# Reading a nanobody interface through its substitutions

The starting design is a 112-residue nanobody that lies across a helix, a strand and neighboring loops of a stabilization protein from Hyphomicrobiales.

Target sequence: MRLRYQKRALKPIETALTFVAHRSPQGAAHIEASLSAAIGLISRHPHCGRKTPIPGVRRFYLTPYPYFFNYFAGEEEIVVQRFRHAARKPLSFEAR

Starting nanobody: EVQLVESGGGLVQAGGSLRLSCVASGIIVEYHAIAWYRQPPGNERDWVATILDGVTSYADSVKGRFTVSRDNAKNTLYLQMNSLEPEDTATYYCWDQAGDIWGQGTLVTVSS

The two are predicted to dock like this:
């Protein structure tokens, strides 16, 4: 399964990692590792993210970190579309 | 239909151990992002541990004492809790991100 990022997803990822690294290089490394693990899981199991109202588009929360990204789970490719900071509370708690 | 069923909670003395189970149906736990949370009495639900693509992570308050693991043959997640403290008293839940499904919870009470 092919993986790619929309251009608008790449800048927010870089911004978030840079922001966290200024405060905690170790925290930035943990978030980066979590993102890498999430991408690995999505590549093998495209439906592991939460459904959205948009067909084929799912959302993955980087629990416990306050970030999520949207991705399109196509037949031959996965496209990371959006990466965003969420509220400081854990996203899964808010989803209740 | 997706269901998550936690079990293994109970009353334990401080310093003791418990192993919680989260048995899933309707999903394959290996293919999902599933996390452990806990809700202390009168408090908000707090993140405890995640297993994601074989990578485990833990809240600072439980590092070194709790271990998450997975048995794919039984479609079950485990939370091994050692060196329990009264502050670990809570209802423990597992959560499937894909379906936004929570289990019913299992109560852990740690007496001093």

Structures and binding effects here are model predictions, so experiments might show something different. Numbering runs sequentially along each chain, without an antibody scheme.

The nanobody's CDR2 loop covers the target helix at Ala37, Ala38, Leu41 and Arg44. CDR1 meets target His45 and strand residue Phe60, while CDR3 reaches Phe60, Tyr61 and the loop carrying Cys48 and Arg50. Framework Tyr37 and Trp47 rest on target Thr63, with Trp47 also touching Pro64.

Every substitution is in the nanobody. Each mutant is built on and compared with the incumbent, the best design so far.

## Tyr31→Phe

Problem: In CDR1, Tyr31 packs on target His45. What happens to predicted binding if we go with Tyr31→Phe?

Solution: It is roughly unchanged, and Tyr31 stays. Phenylalanine keeps the His45 contact, suggesting that the hydroxyl contributes little.

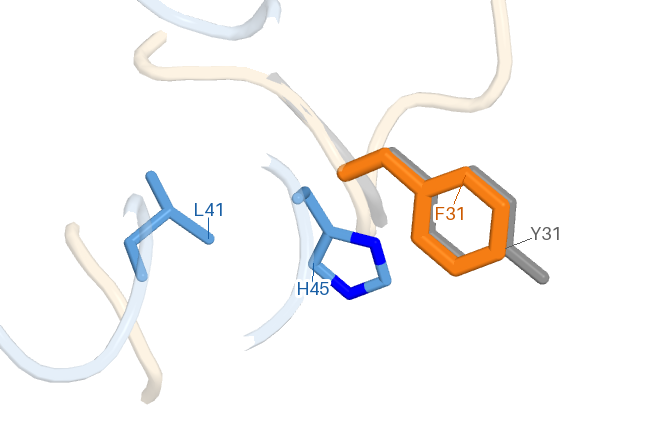
Tyr31→Phe near Leu41 and His45, with the old side chain gray, the new one orange and target residues blue. Only one of the repeated predictions is pictured each time, with dashes for its possible hydrogen bonds; the text follows the consensus of the predictions, so the two can differ.

## Ser57→Asp

Problem: Ser57 in CDR2 has no steady target contact. Is Ser57→Asp expected to enhance or reduce affinity?

Solution: It is expected to reduce it greatly, and is rejected. The mutant finds no reliable placement, and the contacts do not explain why.

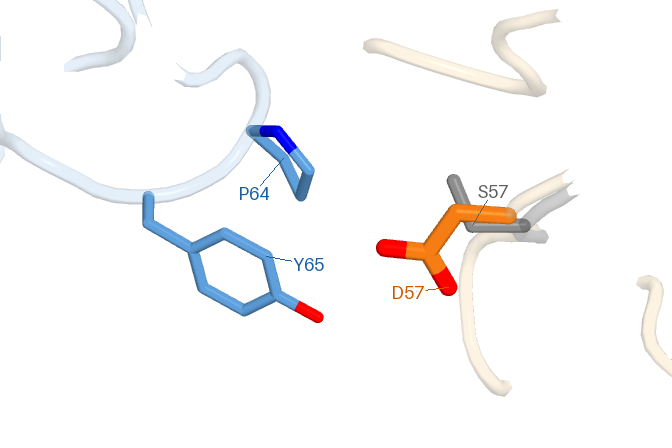
Ser57→Asp overlaid on the incumbent's pose, near target Pro64 and Tyr65.

## Ala98→Gly

Problem: Ala98 in CDR3 packs on target Cys48. Is predicted binding lost with Ala98→Gly?

Solution: No, it is gained, and this mutant becomes the incumbent. Gly98 only grazes the target loop from Cys48 to Lys51, while nanobody Trp95 and Trp102 pick up target Leu91. Removing the methyl group may let CDR3 settle more comfortably.

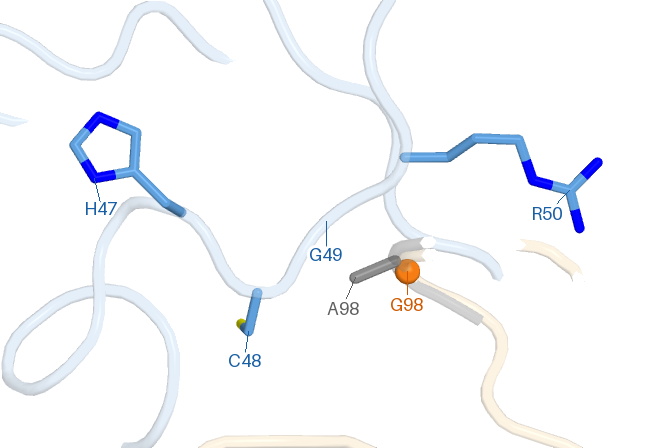
Ala98→Gly beside target His47, Cys48, Gly49 and Arg50.

## Gly98→Lys

Problem: Gly98 now skims that loop. Does Gly98→Lys improve predicted binding, or is it a liability?

Solution: It is a severe liability, so glycine stays. No credible pose emerges. Lysine probably lacks room, and its positive charge may be unwelcome near target Arg50.

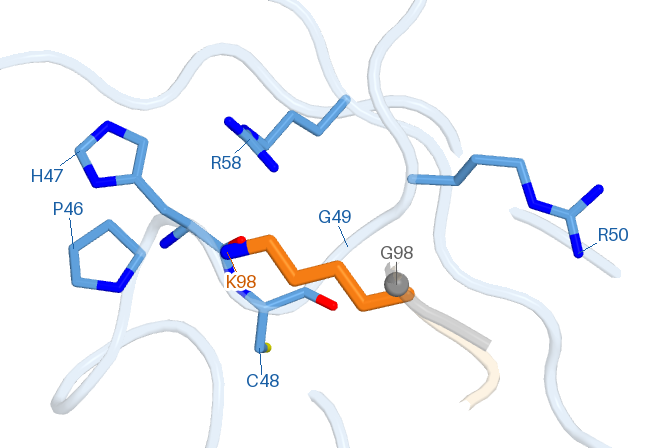
Gly98→Lys overlaid on the incumbent's pose, near target Cys48, Arg50 and Arg58.

## Asp53→Val

Problem: Asp53 in CDR2 touches target Ala37 and Leu41 and forms a salt bridge with Arg44. Should we expect Asp53→Val to leave binding intact, or change it?

Solution: Expect a change for the worse; Asp53 stays. Valine touches only Leu41 and cannot pair with arginine, the likely cost. Nanobody Gln97 also loses its backbone hydrogen bond to target Arg50, and Trp102 leaves target Leu91.

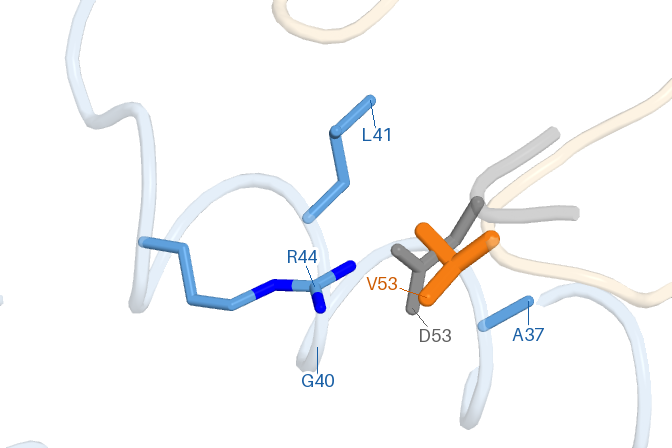
Asp53→Val against target Ala37, Leu41 and Arg44.

## Leu52→Ile

Problem: Leu52 in CDR2 packs on target Ala37, Ala38, Leu41 and Phe60. What does Leu52→Ile do to predicted binding?

Solution: It improves, giving a new incumbent. Isoleucine keeps Ala37, Leu41 and Phe60 but releases Ala38, and nanobody Trp95 leaves target Leu91. Branching nearer the backbone may suit this hydrophobic patch, though the contacts alone do not explain the gain.

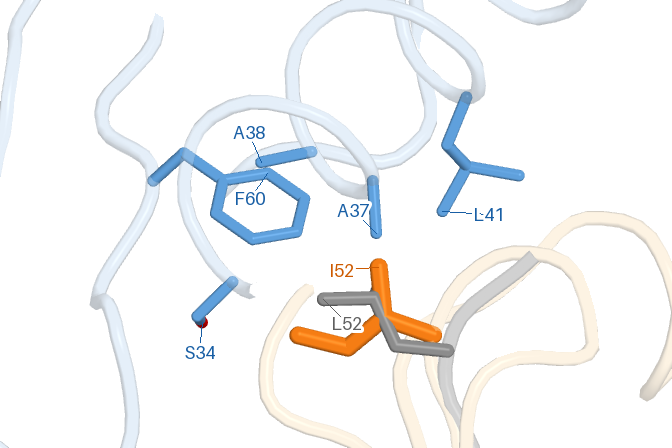
Leu52→Ile among target Ala37, Ala38, Leu41 and Phe60.

## Tyr31→Phe, with Gly98 and Ile52

Problem: Tyr31 still rests on target His45. In this background, is Tyr31→Phe expected to raise or lower affinity?

Solution: Neither is expected, and the incumbent stands. Phenylalanine again packs on His45, so either ring appears to serve.

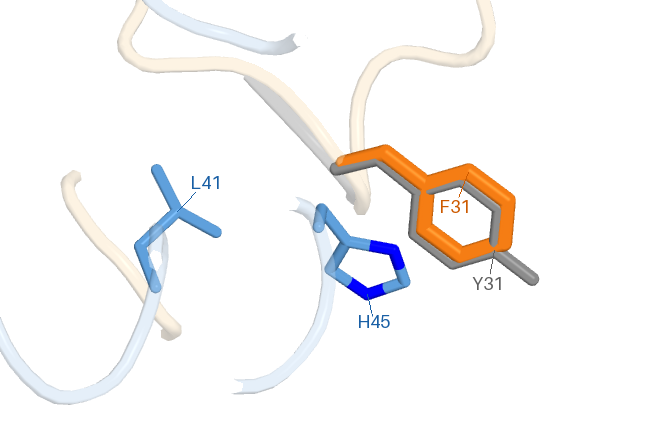
Tyr31→Phe next to target Leu41 and His45.

## Asp53→Val, with Ile52

Problem: Here Asp53 touches target Leu41 and pairs with Arg44. Is predicted binding lost with Asp53→Val?

Solution: Yes, it declines sharply, and valine is discarded. Leu41 packing survives, but the salt bridge and Gln97's backbone bond to target Arg50 disappear. Nanobody Trp47 replaces Tyr37 and Trp95 on target Thr63, and Trp95 gains target Leu91. The charge pair may help hold the whole interface in register.

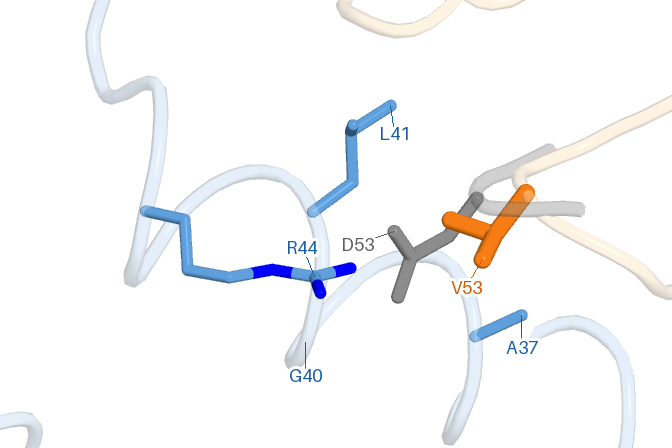
Asp53→Val facing target Leu41 and Arg44.

## Trp95→Ala

Problem: Trp95 in CDR3 packs on target Thr63. Is Trp95→Ala predicted to be an improvement or a liability?

Solution: It is a major liability, and Trp95 remains. The model cannot place this mutant with confidence. The large indole ring probably fills space at the interface and may also support CDR3.

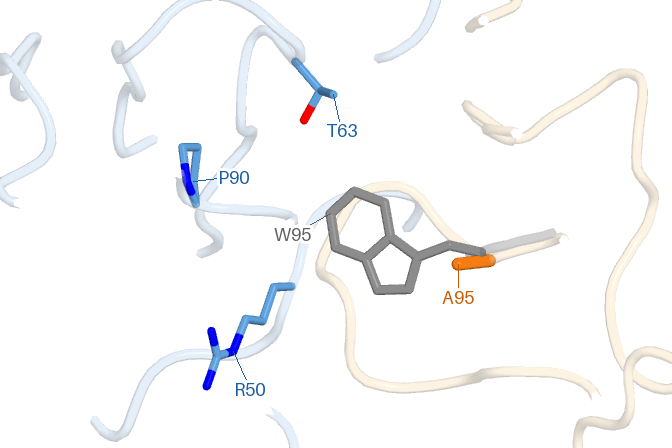
Trp95→Ala near target Arg50, Thr63 and Pro90.

## Gly98→Pro

Problem: Gly98 brushes target Cys48, Gly49 and Arg50. Should we expect Gly98→Pro to preserve binding, or change it?

Solution: Expect it to become much worse, with no dependable pose; Gly98 is kept. Proline adds bulk and restricts the backbone. Alongside alanine and lysine, it suggests that this position needs minimal size, flexibility or both.

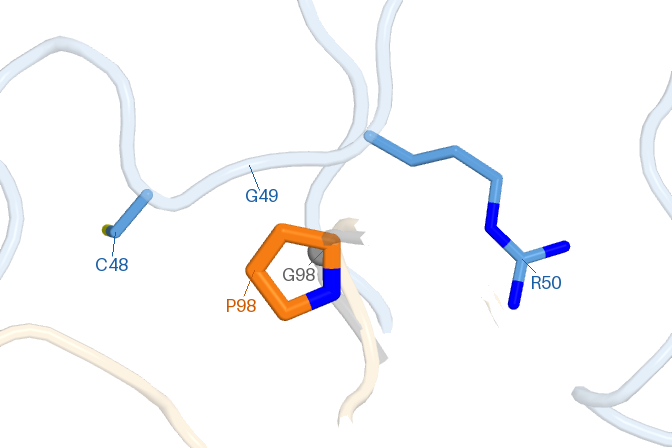
Gly98→Pro beside target Cys48, Gly49 and Arg50.

## Tyr31→Asp

Problem: Tyr31 lays its ring against target His45. What happens to modelled binding with Tyr31→Asp?

Solution: It gets much weaker, so tyrosine stays. Aspartate touches His45 and hydrogen-bonds to it, but nanobody Tyr37 and Trp95 lose target Thr63, and Gln97 loses its backbone bond to target Arg50. A polar link apparently cannot replace the ring.

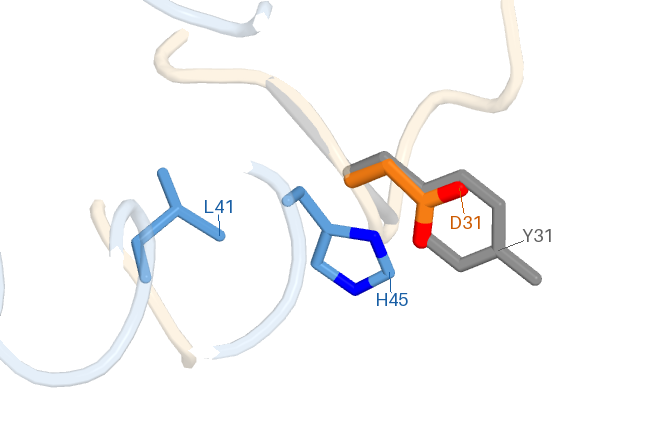
Tyr31→Asp near target Leu41 and His45.

## Tyr31→Asn

Problem: Asparagine offers a neutral amide where Tyr31 meets target His45. Is Tyr31→Asn expected to enhance or reduce affinity?

Solution: A large reduction is expected, and the mutant is dropped. Asn31 also packs on and hydrogen-bonds to His45. Nanobody Trp47 takes target Thr63 as Trp95 loses it, and Gln97's backbone bond to target Arg50 breaks. Aspartate's charge was therefore probably not the main trouble.

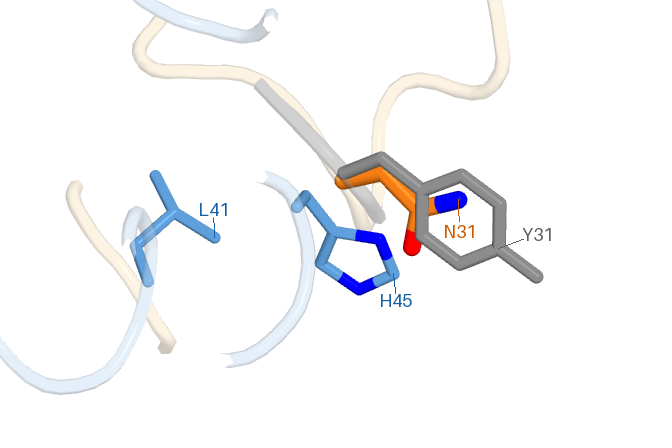
Tyr31→Asn alongside target Leu41 and His45.

## Ile52→Ser

Problem: Ile52 sits on target Ala37, Leu41 and Phe60. Is predicted binding lost with Ile52→Ser?

Solution: Yes, it falls steeply, and Ile52 is retained. No convincing pose is found. Small, polar serine presumably leaves bare a hydrophobic patch that leucine and isoleucine both cover.

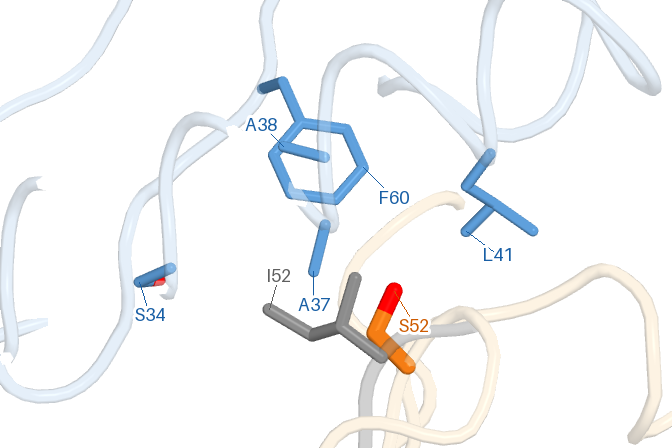
Ile52→Ser overlaid on the incumbent's pose, near target Ala37, Leu41 and Phe60.

## Gln97→Phe

Problem: Gln97 in CDR3 packs on target Phe60 and Tyr61, hydrogen-bonds to Tyr61's backbone, and uses its own backbone to bond to Arg50. Does Gln97→Phe help or hurt predicted binding?

Solution: It hurts badly, leaving the pose uncertain; Gln97 stays. Despite the aromatic neighbors, the site seems to need a slim polar side chain that can bond to the strand's backbone.

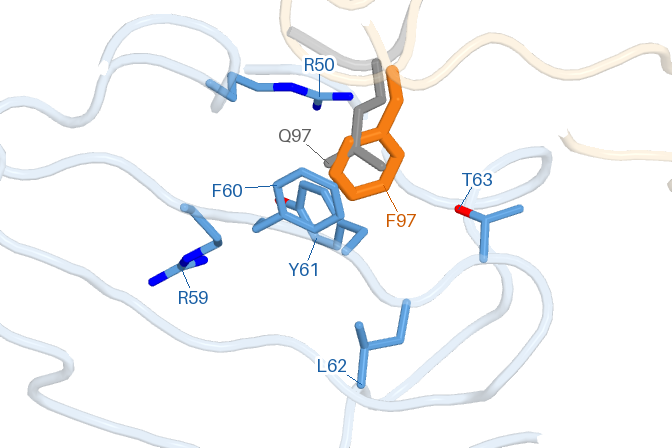
Gln97→Phe overlaid on the incumbent's pose, near target Arg50, Phe60 and Tyr61.

## Tyr31→Met

Problem: Methionine would put a flexible, nonpolar chain where Tyr31 packs on target His45. Should we expect Tyr31→Met to leave binding intact?

Solution: No, expect it to worsen greatly; the incumbent holds. Met31 still touches His45, and nanobody Trp95 and Trp102 gain target Ser92, so lost contacts do not explain it. With only phenylalanine matching tyrosine, a flat aromatic ring seems to be what counts.

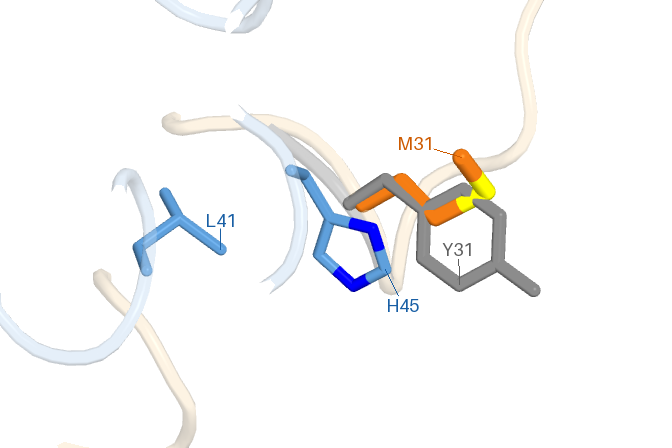
Tyr31→Met by target Leu41 and His45.

## Ser57→Asp, with Gly98 and Ile52

Problem: Ser57 still lacks a steady partner on the target. What happens to predicted binding if we go with Ser57→Asp here?

Solution: It improves, and the mutant becomes the incumbent. Asp57 hydrogen-bonds to target Tyr65. The same substitution fared far worse in the starting design, so Gly98, Ile52 or both may enable this bond, although variability in the predictions could also contribute.

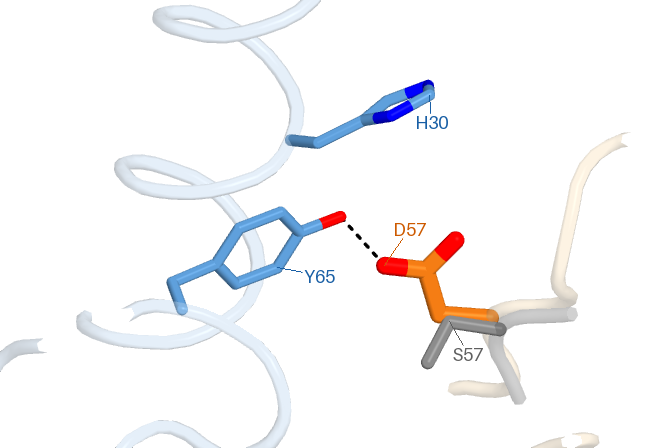
Ser57→Asp near target His30 and Tyr65.

## Asp53→Tyr

Problem: Asp53 touches target Ala37 and Leu41 while pairing with Arg44. Is Asp53→Tyr expected to strengthen or weaken binding?

Solution: It is expected to weaken it greatly, so Asp53 remains. Tyrosine packs on target Gly40, Leu41 and Arg44 and hydrogen-bonds to Arg44, but the pose shifts and nanobody Trp95 loses target Thr63. As with valine, neutral contacts seem a poor exchange for the salt bridge.

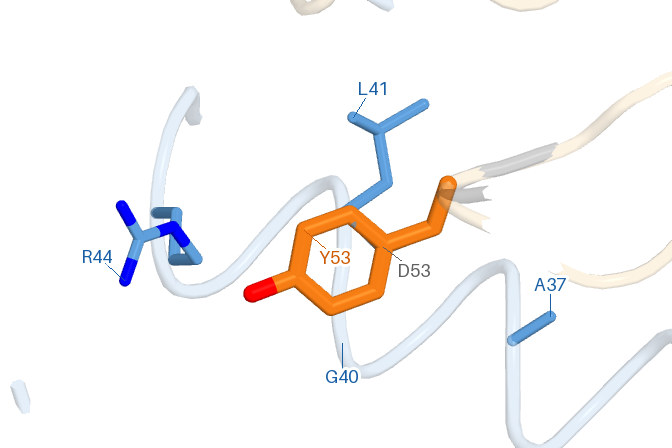
Asp53→Tyr against target Gly40, Leu41 and Arg44.

## Ala33→Leu

Problem: Ala33 in CDR1 packs on target Phe60. Is predicted binding lost with Ala33→Leu?

Solution: Yes, it drops heavily, and alanine stays. Leucine reaches target Phe60 and Thr63, but the nanobody shifts: Ile52 loses target Leu41 and Phe60, and Gln97 loses Phe60. The extra bulk probably wedges the surfaces apart.

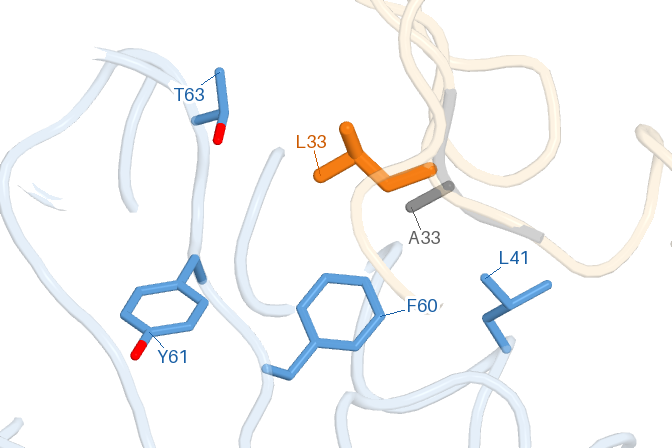
Ala33→Leu among target Leu41, Phe60, Tyr61 and Thr63.

## The resulting design

The best design carries Leu52→Ile + Ser57→Asp + Ala98→Gly. It is predicted to bind far better than the start, with moderate confidence in the modelled interface.

Final nanobody: EVQLVESGGGLVQAGGSLRLSCVASGIIVEYHAIAWYRQPPGNERDWVATIIDGVTDYADSVKGRFTVSRDNAKNTLYLQMNSLEPEDTATYYCWDQGGDIWGQGTLVTVSS

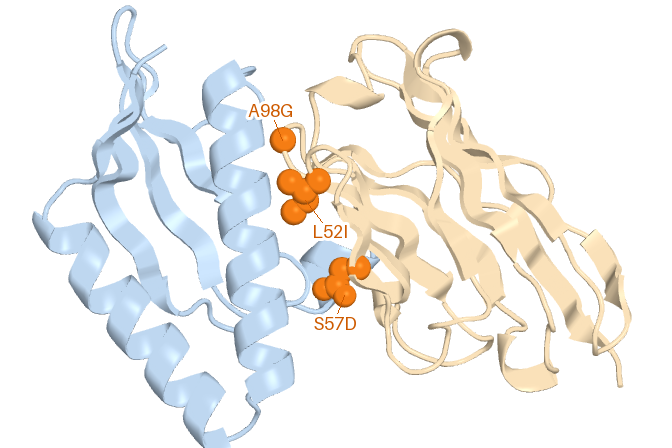
The final complex, with the target pale blue, the nanobody pale orange and the substituted side chains as orange spheres.

## What this target wants

The predictions favor a branched hydrophobic residue at nanobody position 52, preferably isoleucine, over target Ala37, Leu41 and Phe60. Beside it, they favor Asp53 paired with target Arg44. They also favor an aromatic ring at nanobody position 31 against target His45, the bulk of Trp95 on target Thr63, and the polar Gln97 bonded to target Tyr61 and Arg50. Asp57 can add a bond to target Tyr65, but helped only with Gly98 and Ile52 present. Nanobody Asp100 keeps a salt bridge to target Arg50, though no mutant tests its value.

Small residues are favored where space looks tight: Ala33 against target Phe60, and Gly98 beside the target's Cys48 loop. Avoid enlarging those positions, shrinking 52 or 95, removing the charge at 53 or the ring at 31, or giving up the amide at 97. In these models, a new contact is seldom worth having if it disturbs those around it.